Mutating a minibinder against a Crossiella 2'-5' RNA ligase family protein

The site on this 2'-5' RNA ligase family protein from Crossiella posed a problem of mixed chemistry. Aliphatic and aromatic side chains lay among arginines, histidines, threonines and loop backbone, so a binder had to cover greasy surface without stranding polar groups. All structures and binding outcomes here were computed, not measured.

Target sequence: MAALGTTALLILAPAAEPLLAAARAVNPATVRPGLPAHVTVSYPFVPFAEDLIDAVRSLAADTSPLDLTLAEVVARPGFLAVSAPGAQELADRAGRRWPWLRPYDGRFGERPPTHLTVALGASAAEADRIGERVRALLPIRVGATGLELVERTVRGWQVRLSAPFGPG

Starting binder, 84 residues: SIKDVIIEELEQMLQEYRQYKIDAEANGSDPEVVEIVERIMQIIRDVMRDVQEKSSDDDNDEAFRDLFEDLLARIEYLVEGDID

In silico complex, binder last:
């Protein structure tokens, strides 16, 4: 679990909220509160500081608006997501910019495929039901226009910076 | 029996998470941490019920191990995937 002050870079994906709603309809406990539908670009990220703001804005400015076509369910015991390959190049660039960071502290390899998580901790039966509902809603196209820098606080994850992508 | 061993392990895990929750609340920890611990405890209780409802004969030994391994994976994603 993330310590207070931990940060992340996210792409918000509001068009994908129906996927989280599908999981909530089966079991609301499988959907983390406090964050909308999103794709994680970098986590854990760099501790917040004023000089980080320019670096994040620069990363975003060098990125054109993204088409995050969500079409493929990825499932493992306790983990249900949809693949978000349109975000992978941005995640890779973030990894090269901050090469000492370890995605998920090494938990999921050195280069985890980018994804939008739908449900965590679901039983096998719940994951089957959620997967059926999710597949009926795919594909979803998400137009992504910027990065969100979020920080873990006593109130949960809070946005510290919204950095728009550059012009197409 | 495998059933009895797994029930004893689940009871111990539940007690450990219950104590962790008490300590987290007393220390004013992040409400999301408390909520995650509550979800873990509910998963453990649900698996305990499923294990208790099955007979202890050898035909169920694989199922008991599978339920326990599935529980461990579910907990791991809740703990490690907290941005997700």
């Amino acid at each position: 679990m993330a310590a207070l002050g931990t940060t992340a870079l996210l792409i918000l994906a509001p068009a994908a909220e129906p996927l989280l709603a599908a999981a909530r309809a089966v079991n609301p406990a499988t959907v983390r509160p406090g964050l909308p539908a999103h794709v994680t670009v970098s986590y854990p990220f760099v501790p917040f500081a004023e000089d980080l703001i320019d670096a994040v804005r620069s990363l975003a400015a060098d990125t054109s608006p993204l088409d995050l076509t969500l079409a493929e369910v990825v499932a493992r015991p306790g983990f249900l997501a949809v693949s978000a390959p349109g975000a992978q190049e941005l995640a890779d660039r973030a990894g090269r910019r901050w090469p000492w960071l370890r995605p998920y502290d090494g938990r999921f390899g050195e280069r985890p495929p980018t994804h939008l998580t739908v449900a965590l901790g679901a039983s096998a039966a719940e994951a089957d039901r959620i997967g059926e509902r999710v597949r009926a809603l795919l594909p979803i196209r998400v137009g992504a226009t910027g990065l969100e820098l979020v920080e873990r606080t006593v109130r949960g994850w809070q946005v510290r910076l919204s950095a728009p992508f550059g012009p197409g | 029996s495998i059933k009895d061993v797994i029930i004893e392990e689940l009871e111990q895990m539940l007690q450990e998470y219950r104590q962790y929750k008490i300590d987290a609340e007393a220390n004013g920890s992040d409400p999301e941490v408390v909520e995650i611990v509550e979800r873990i405890m509910q998963i453990i209780r649900d698996v305990m019920r499923d294990v208790q409802e099955k007979s202890s004969d050898d035909d169920n030994d694989e199922a008991f191990r599978d339920l326990f391994e599935d529980l461990l994976a579910r907990i791991e994603y809740l703990v490690e995937g907290d941005i997700d």

Each step mutated the best design so far and was compared with it. Mutations always refer to the binder.

1. Ile83Leu changed a tail residue that packed against target Ala8, Leu10, Tyr43, Tyr104 and Trp157, with a backbone hydrogen bond to His38. The interface was predicted to bind worse, and the starting design stayed. Leucine exchanged target Tyr104 for Leu35 and Thr40. Since both side chains are equally large and apolar, shape probably made the difference.

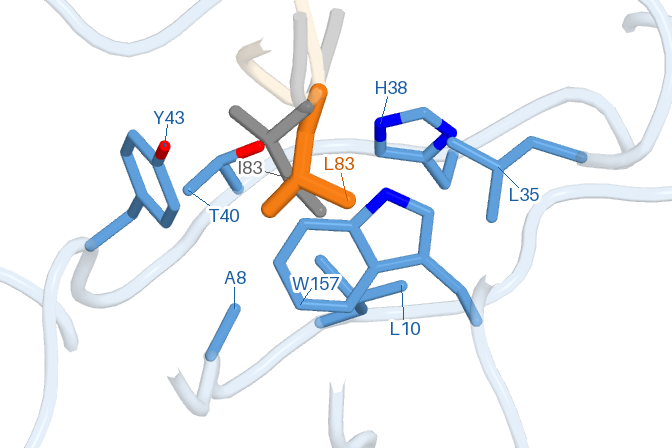
Ile83Leu near target Leu10, Tyr43 and Trp157, with the old side chain gray, the new one orange and target residues blue. The close-ups each come from a single predicted structure, whose polar contacts are dashed; the discussion ignores those that don't recur across predictions.

2. Asp84Thr replaced the terminal residue, which hydrogen-bonded to target Thr40, Tyr104 and His115. Judged against the best design so far, it conferred about the same predicted binding and was not kept. Threonine only grazed target His38 and Thr117, while binder Ile83 gained a backbone hydrogen bond to target Thr40. The aspartate's bonds apparently earned little beyond the cost of shedding water.

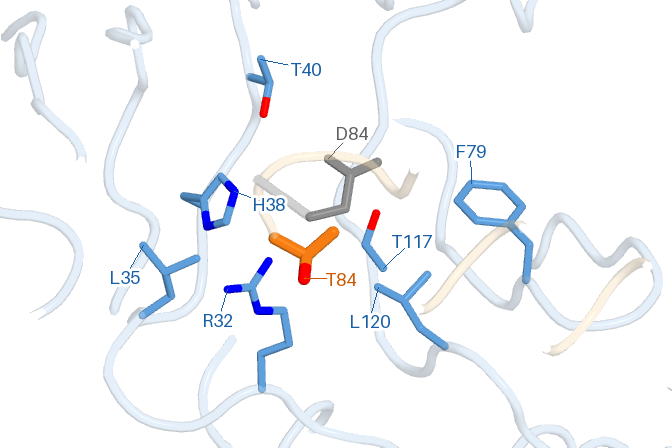
Asp84Thr near target His38, Thr40 and Thr117.

3. Asp30Gln/Pro31Val/Tyr77Phe/Asp82Lys altered a salt bridge to target Arg152, a faint contact with Val154, packing around Phe79 and Phe108, and hydrogen bonds to Ala2 and Tyr43, respectively. The set left the binder weaker in prediction and was dropped. Phe77 kept most of the packing, but the salt bridge vanished and Lys82 made only a backbone hydrogen bond to target Arg32. Losing two acids near target arginines may have hurt, though neither was tested alone.

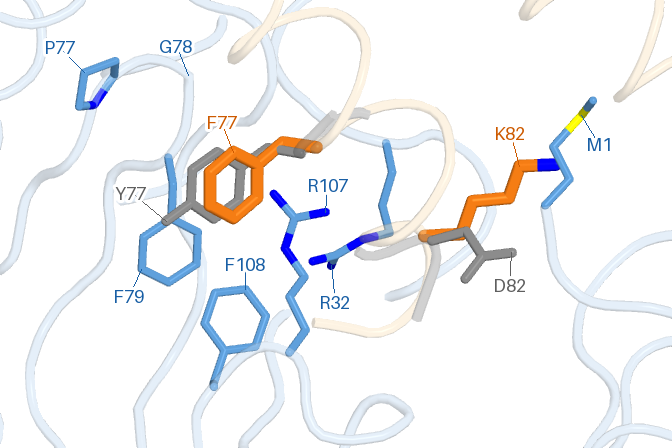
Tyr77Phe and Asp82Lys with target Met1, Arg32, Phe79 and Phe108.

4. Glu32Leu replaced a residue in the second helix that formed a salt bridge with target Arg152. Predicted affinity improved, and this became the best design so far. Leucine packed against target Gly156. Binder Asp30 had also paired with that arginine, so a second acid may have been worth less than apolar cover for the glycine.

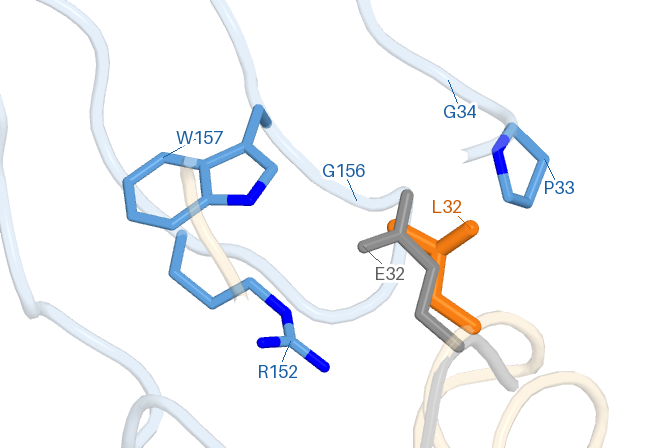
Glu32Leu near target Arg152, Gly156 and Trp157.

5. Val33Glu/Leu72Pro/Tyr77Ala/Ile83Leu changed the valine on target Met1, a leucine with no lasting target contact, the tyrosine on Gly78, Phe79 and Phe108, and the tail isoleucine. Predicted binding dropped sharply, and the set was discarded. No reliable bound arrangement emerged. Proline could have disrupted the third helix, or glutamate an apolar contact, but the effects could not be separated.

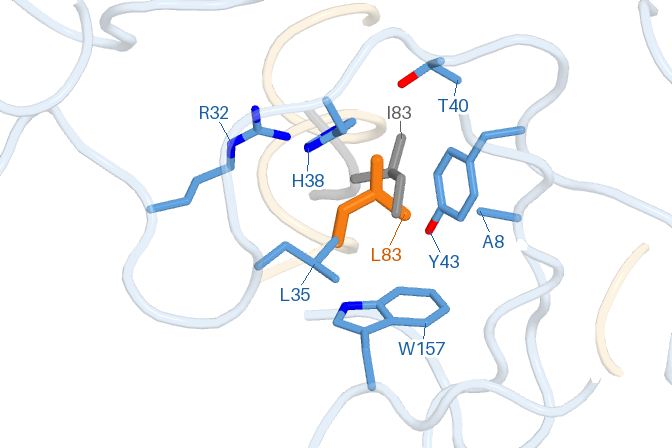
Ile83Leu near target Ala8, Tyr43 and Trp157.

6. Leu32Lys/Ile36Leu/Val79Ile/Glu80Asp involved packing on target Gly156 and Met1, a backbone hydrogen bond to Met1 and a salt bridge to Arg107. The computed verdict was severe impairment, so none was retained. The model could not place the binder with confidence. Lysine near target Arg152 was a plausible but unproven cause.

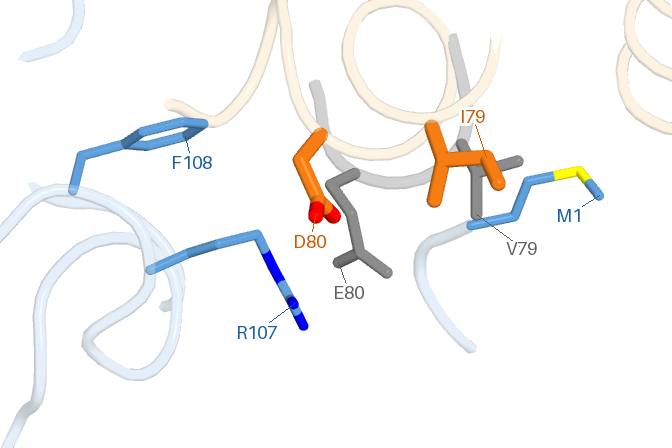
Glu80Asp and Val79Ile, overlaid on the earlier design's pose, with target Met1, Arg107 and Phe108.

7. Asp70Ser changed a third-helix residue that only brushed target Pro77, Ser123 and Ala124. This variant was predicted to bind worse and was set aside. Serine made no lasting contact. Farther away, binder Asp82 exchanged a salt bridge with target Arg32 for a hydrogen bond to Tyr43, and binder Ile83 lost target Tyr104. The local contacts did not explain the decline.

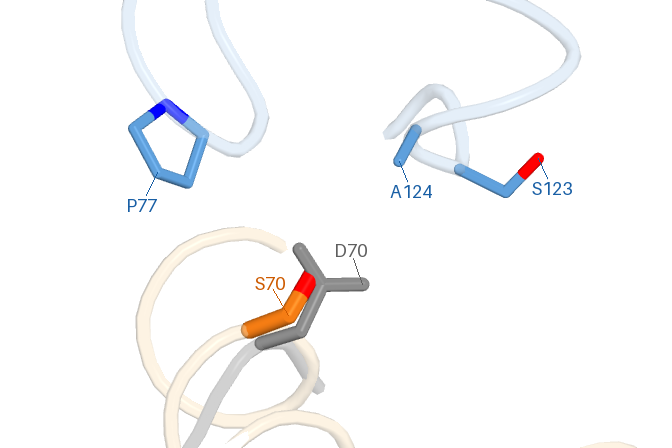
Asp70Ser near target Pro77, Ser123 and Ala124.

8. Leu32Tyr enlarged the side chain resting on target Gly156. Against the best design so far, it conferred little change in predicted binding, and leucine stayed. Tyrosine hydrogen-bonded to target Arg32 and packed on Arg152, while binder Asp82 lost a salt bridge to Arg152. The gains and losses may have cancelled.

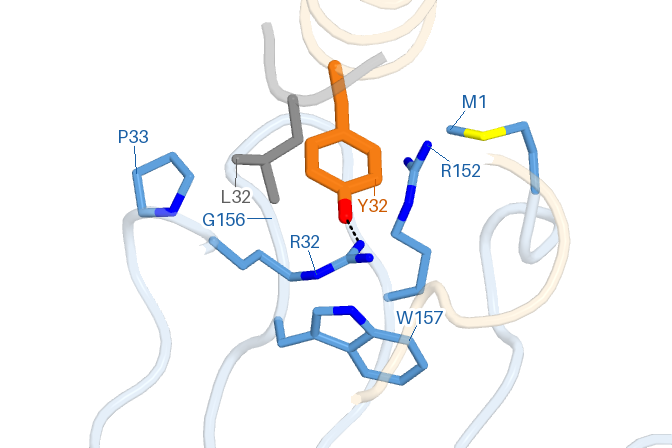
Leu32Tyr near target Arg32, Arg152 and Gly156.

9. Val37Leu/Arg39Asn/Tyr77Ala/Glu80Asn altered a light contact with target Met1, a hydrogen bond to the Ala29 backbone, packing on Gly78, Phe79 and Phe108, and the Arg107 salt bridge. It left a weaker predicted binder and was not adopted. Asn39 lost the hydrogen bond, Ala77 reached only target Gly78, and Asn80 made a backbone hydrogen bond to target Arg107. Other third-helix packing thinned, and binder Asp46 approached the like-charged target Glu126. Any of these could have contributed.

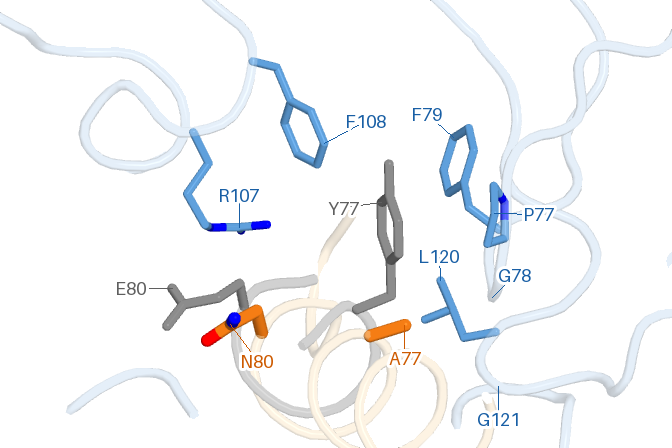
Tyr77Ala and Glu80Asn near target Gly78, Phe79, Arg107 and Phe108.

10. Leu32Tyr/Arg74Lys/Glu76His changed the leucine on target Gly156, an arginine that lay along Gly121, Ala122 and Ser123 and hydrogen-bonded to the Gly121 backbone, and a glutamate grazing Arg107. Predicted affinity was badly compromised, and the set was dropped. No dependable complex was found. Leu32Tyr alone had been neutral, so suspicion fell on the other two, particularly the loss of arginine's flat, hydrogen-bonding head.

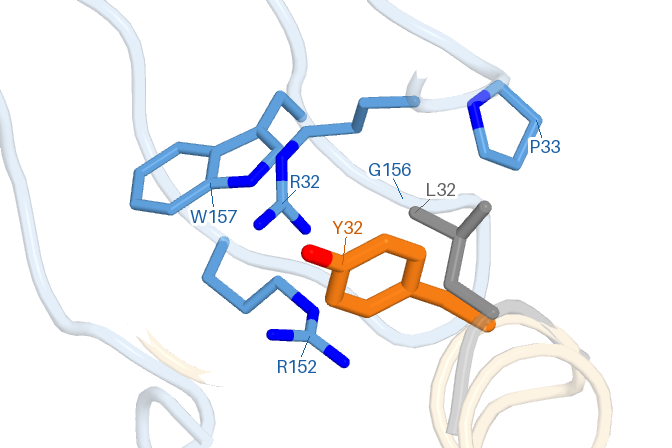
Leu32Tyr, overlaid on the earlier design's pose, with target Arg32, Arg152 and Gly156.

11. Ala73Ser/Arg74Gln/Ile83Glu replaced the alanine on target Pro77, the arginine along the Gly121 loop and the isoleucine in the apolar pocket. Modelled binding fell steeply, and nothing was kept. The binder's placement was again uncertain. Burying a carboxylate beside target Leu10 and Trp157 would be costly, though the other mutations may have shared the blame.

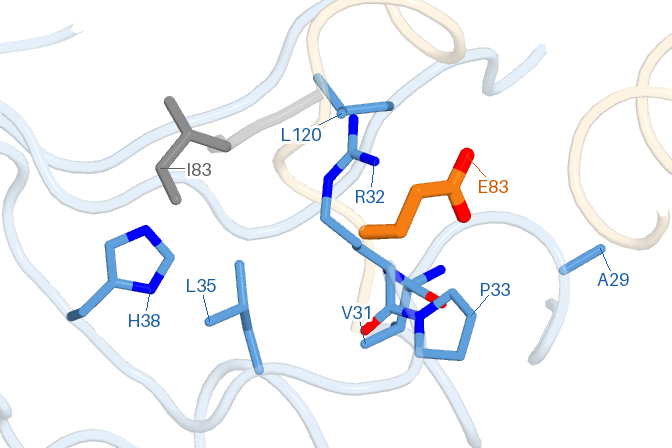
Ile83Glu, overlaid on the earlier design's pose, with target Arg32, Leu35 and His38.

12. Pro31Met/Val37Ile/Val79Glu/Glu80Asn changed faint contacts with target Val154 and Met1, the backbone hydrogen bond to Met1 and the Arg107 salt bridge. The computed verdict was improvement, and all four were carried forward. Met31 and Ile37 still touched only lightly, and Glu79 preserved the backbone bond. Asn80 hydrogen-bonded to target Arg107 and packed on it and Phe108, suggesting that a neutral amide could serve there. No single mutation could be credited.

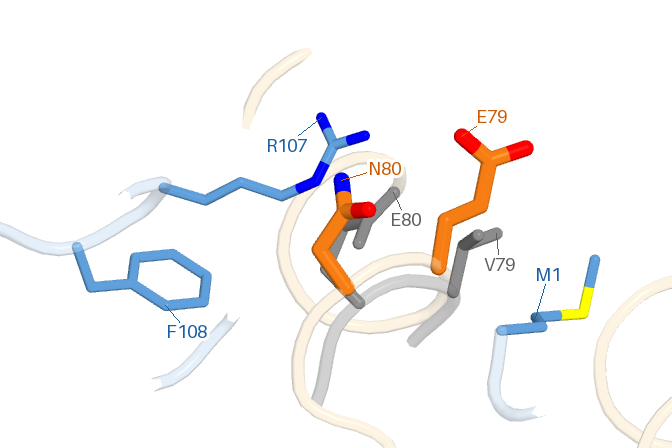
Glu80Asn and Val79Glu near target Met1, Arg107 and Phe108.

13. Asp23Gln/Ile36Thr/Tyr77Ala changed a first-helix residue without lasting target contact, an isoleucine on target Met1 and Arg32, and the tyrosine on Gly78, Phe79 and Phe108. The interface was predicted to bind better, giving a new best design so far. Thr36 kept only target Met1, and Ala77 only target Gly78. Binder Met31, Gly81 and Asp82 gained backbone hydrogen bonds to target Val154, Arg32 and Trp157, respectively. Smaller side chains may have let the binder settle differently, although Tyr77Ala had also appeared in two losing sets.

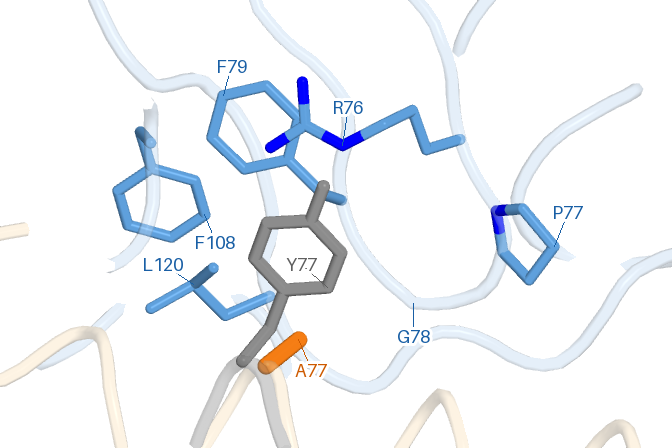
Tyr77Ala near target Gly78, Phe79 and Phe108.

14. Arg39Asn/Glu62Ala/Ile83Leu replaced an arginine now just skimming target Ala29, Thr30 and Gly121, a glutamate without lasting contact, and the pocket isoleucine. Relative to the best design so far, the set conferred about equal predicted binding and was not kept. Asn39 packed on target Ala29, while Leu83 remained in the pocket with backbone hydrogen bonds to target Thr40 and Tyr104. Leucine's cost in step 1 may therefore have depended on context, or been masked here.

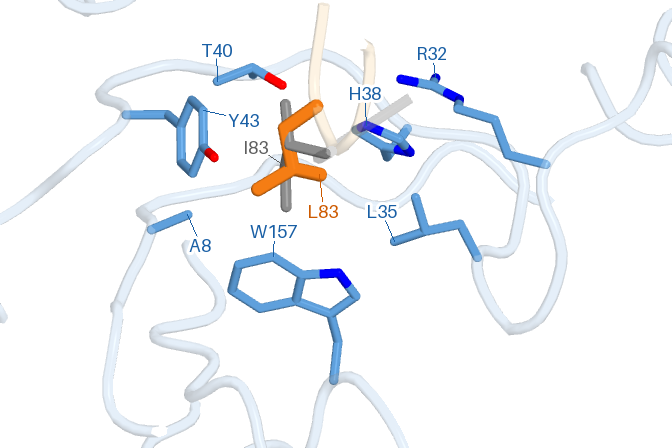
Ile83Leu near target Leu35, Thr40, Tyr43 and Trp157.

15. Arg39Asn alone shortened that second-helix side chain near target Ala29, Thr30 and Gly121. It left the binder weaker in prediction, so arginine stayed. Asparagine only grazed target Ala29, and binder Asp82 and Asp84 lost hydrogen bonds to target Tyr43 and Thr117, though the tail gained other contacts. Arginine's light contacts did not explain its value. The two other mutations in step 14 had apparently offset this loss.

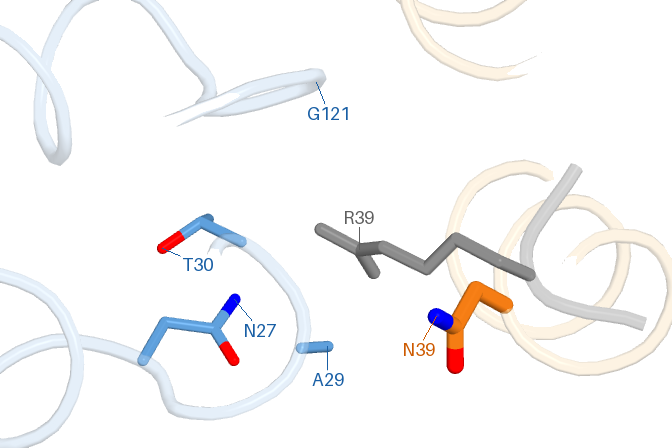
Arg39Asn near target Ala29, Thr30 and Gly121.

16. Thr36Glu/Ala77Met/Leu78Glu/Asn80Tyr changed residues packed on target Met1, Gly78, the Leu120 and Gly121 pair, and Arg107, respectively. Predicted affinity was severely compromised, and the set was discarded. No trustworthy binding geometry emerged. Charges placed against target Met1 and Leu120, or added bulk at binder positions 77 and 80, could have been responsible.

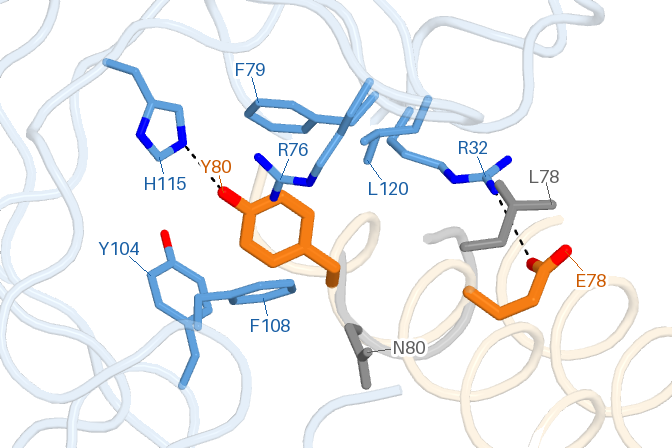
Asn80Tyr and Leu78Glu, overlaid on the earlier design's pose, with target Arg32, Phe108 and Leu120.

The best design overall came from step 13 and carried Asp23Gln/Pro31Met/Glu32Leu/Ile36Thr/Val37Ile/Tyr77Ala/Val79Glu/Glu80Asn. It was predicted to bind far better than the start, with a confidently modelled interface.

Final binder: SIKDVIIEELEQMLQEYRQYKIQAEANGSDMLVVETIERIMQIIRDVMRDVQEKSSDDDNDEAFRDLFEDLLARIEALENGDID

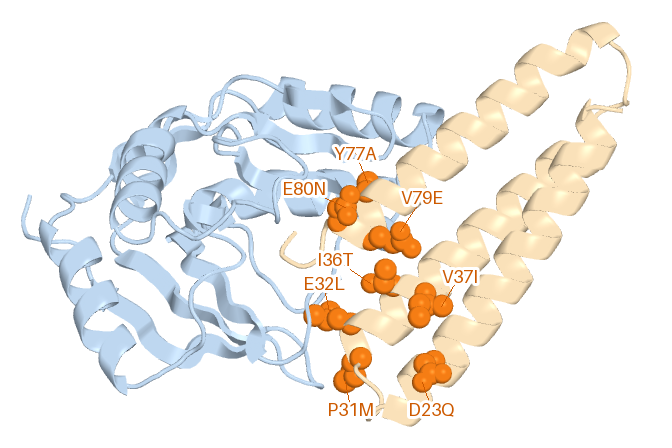
The final complex, with the target pale blue, the binder pale orange and side chains that differ from the start as orange spheres.

For this target, the predictions favored an apolar anchor at binder position 83, preferably isoleucine, in the pocket of target Ala8, Leu10, Tyr43 and Trp157. Beside it, binder Asp82 supplied hydrogen bonds, while position 84 tolerated threonine. Near target Arg152 and Gly156, they favored leucine or tyrosine over glutamate at binder position 32, with binder Asp30 providing the salt bridge. The third helix rested on binder Arg74 and Leu78 along the target's Gly121 loop, though neither was tested alone. In the best combination, alanine sufficed at binder position 77 and asparagine at 80.

The predictions argued against replacing binder Arg39 with asparagine or Asp70 with serine, despite their sparse contacts. More tentatively, because the evidence came from combined mutations, they disfavored charges at the binder's apolar contacts, proline within the third helix, and the loss of Arg74 or of the acids at 30 and 82.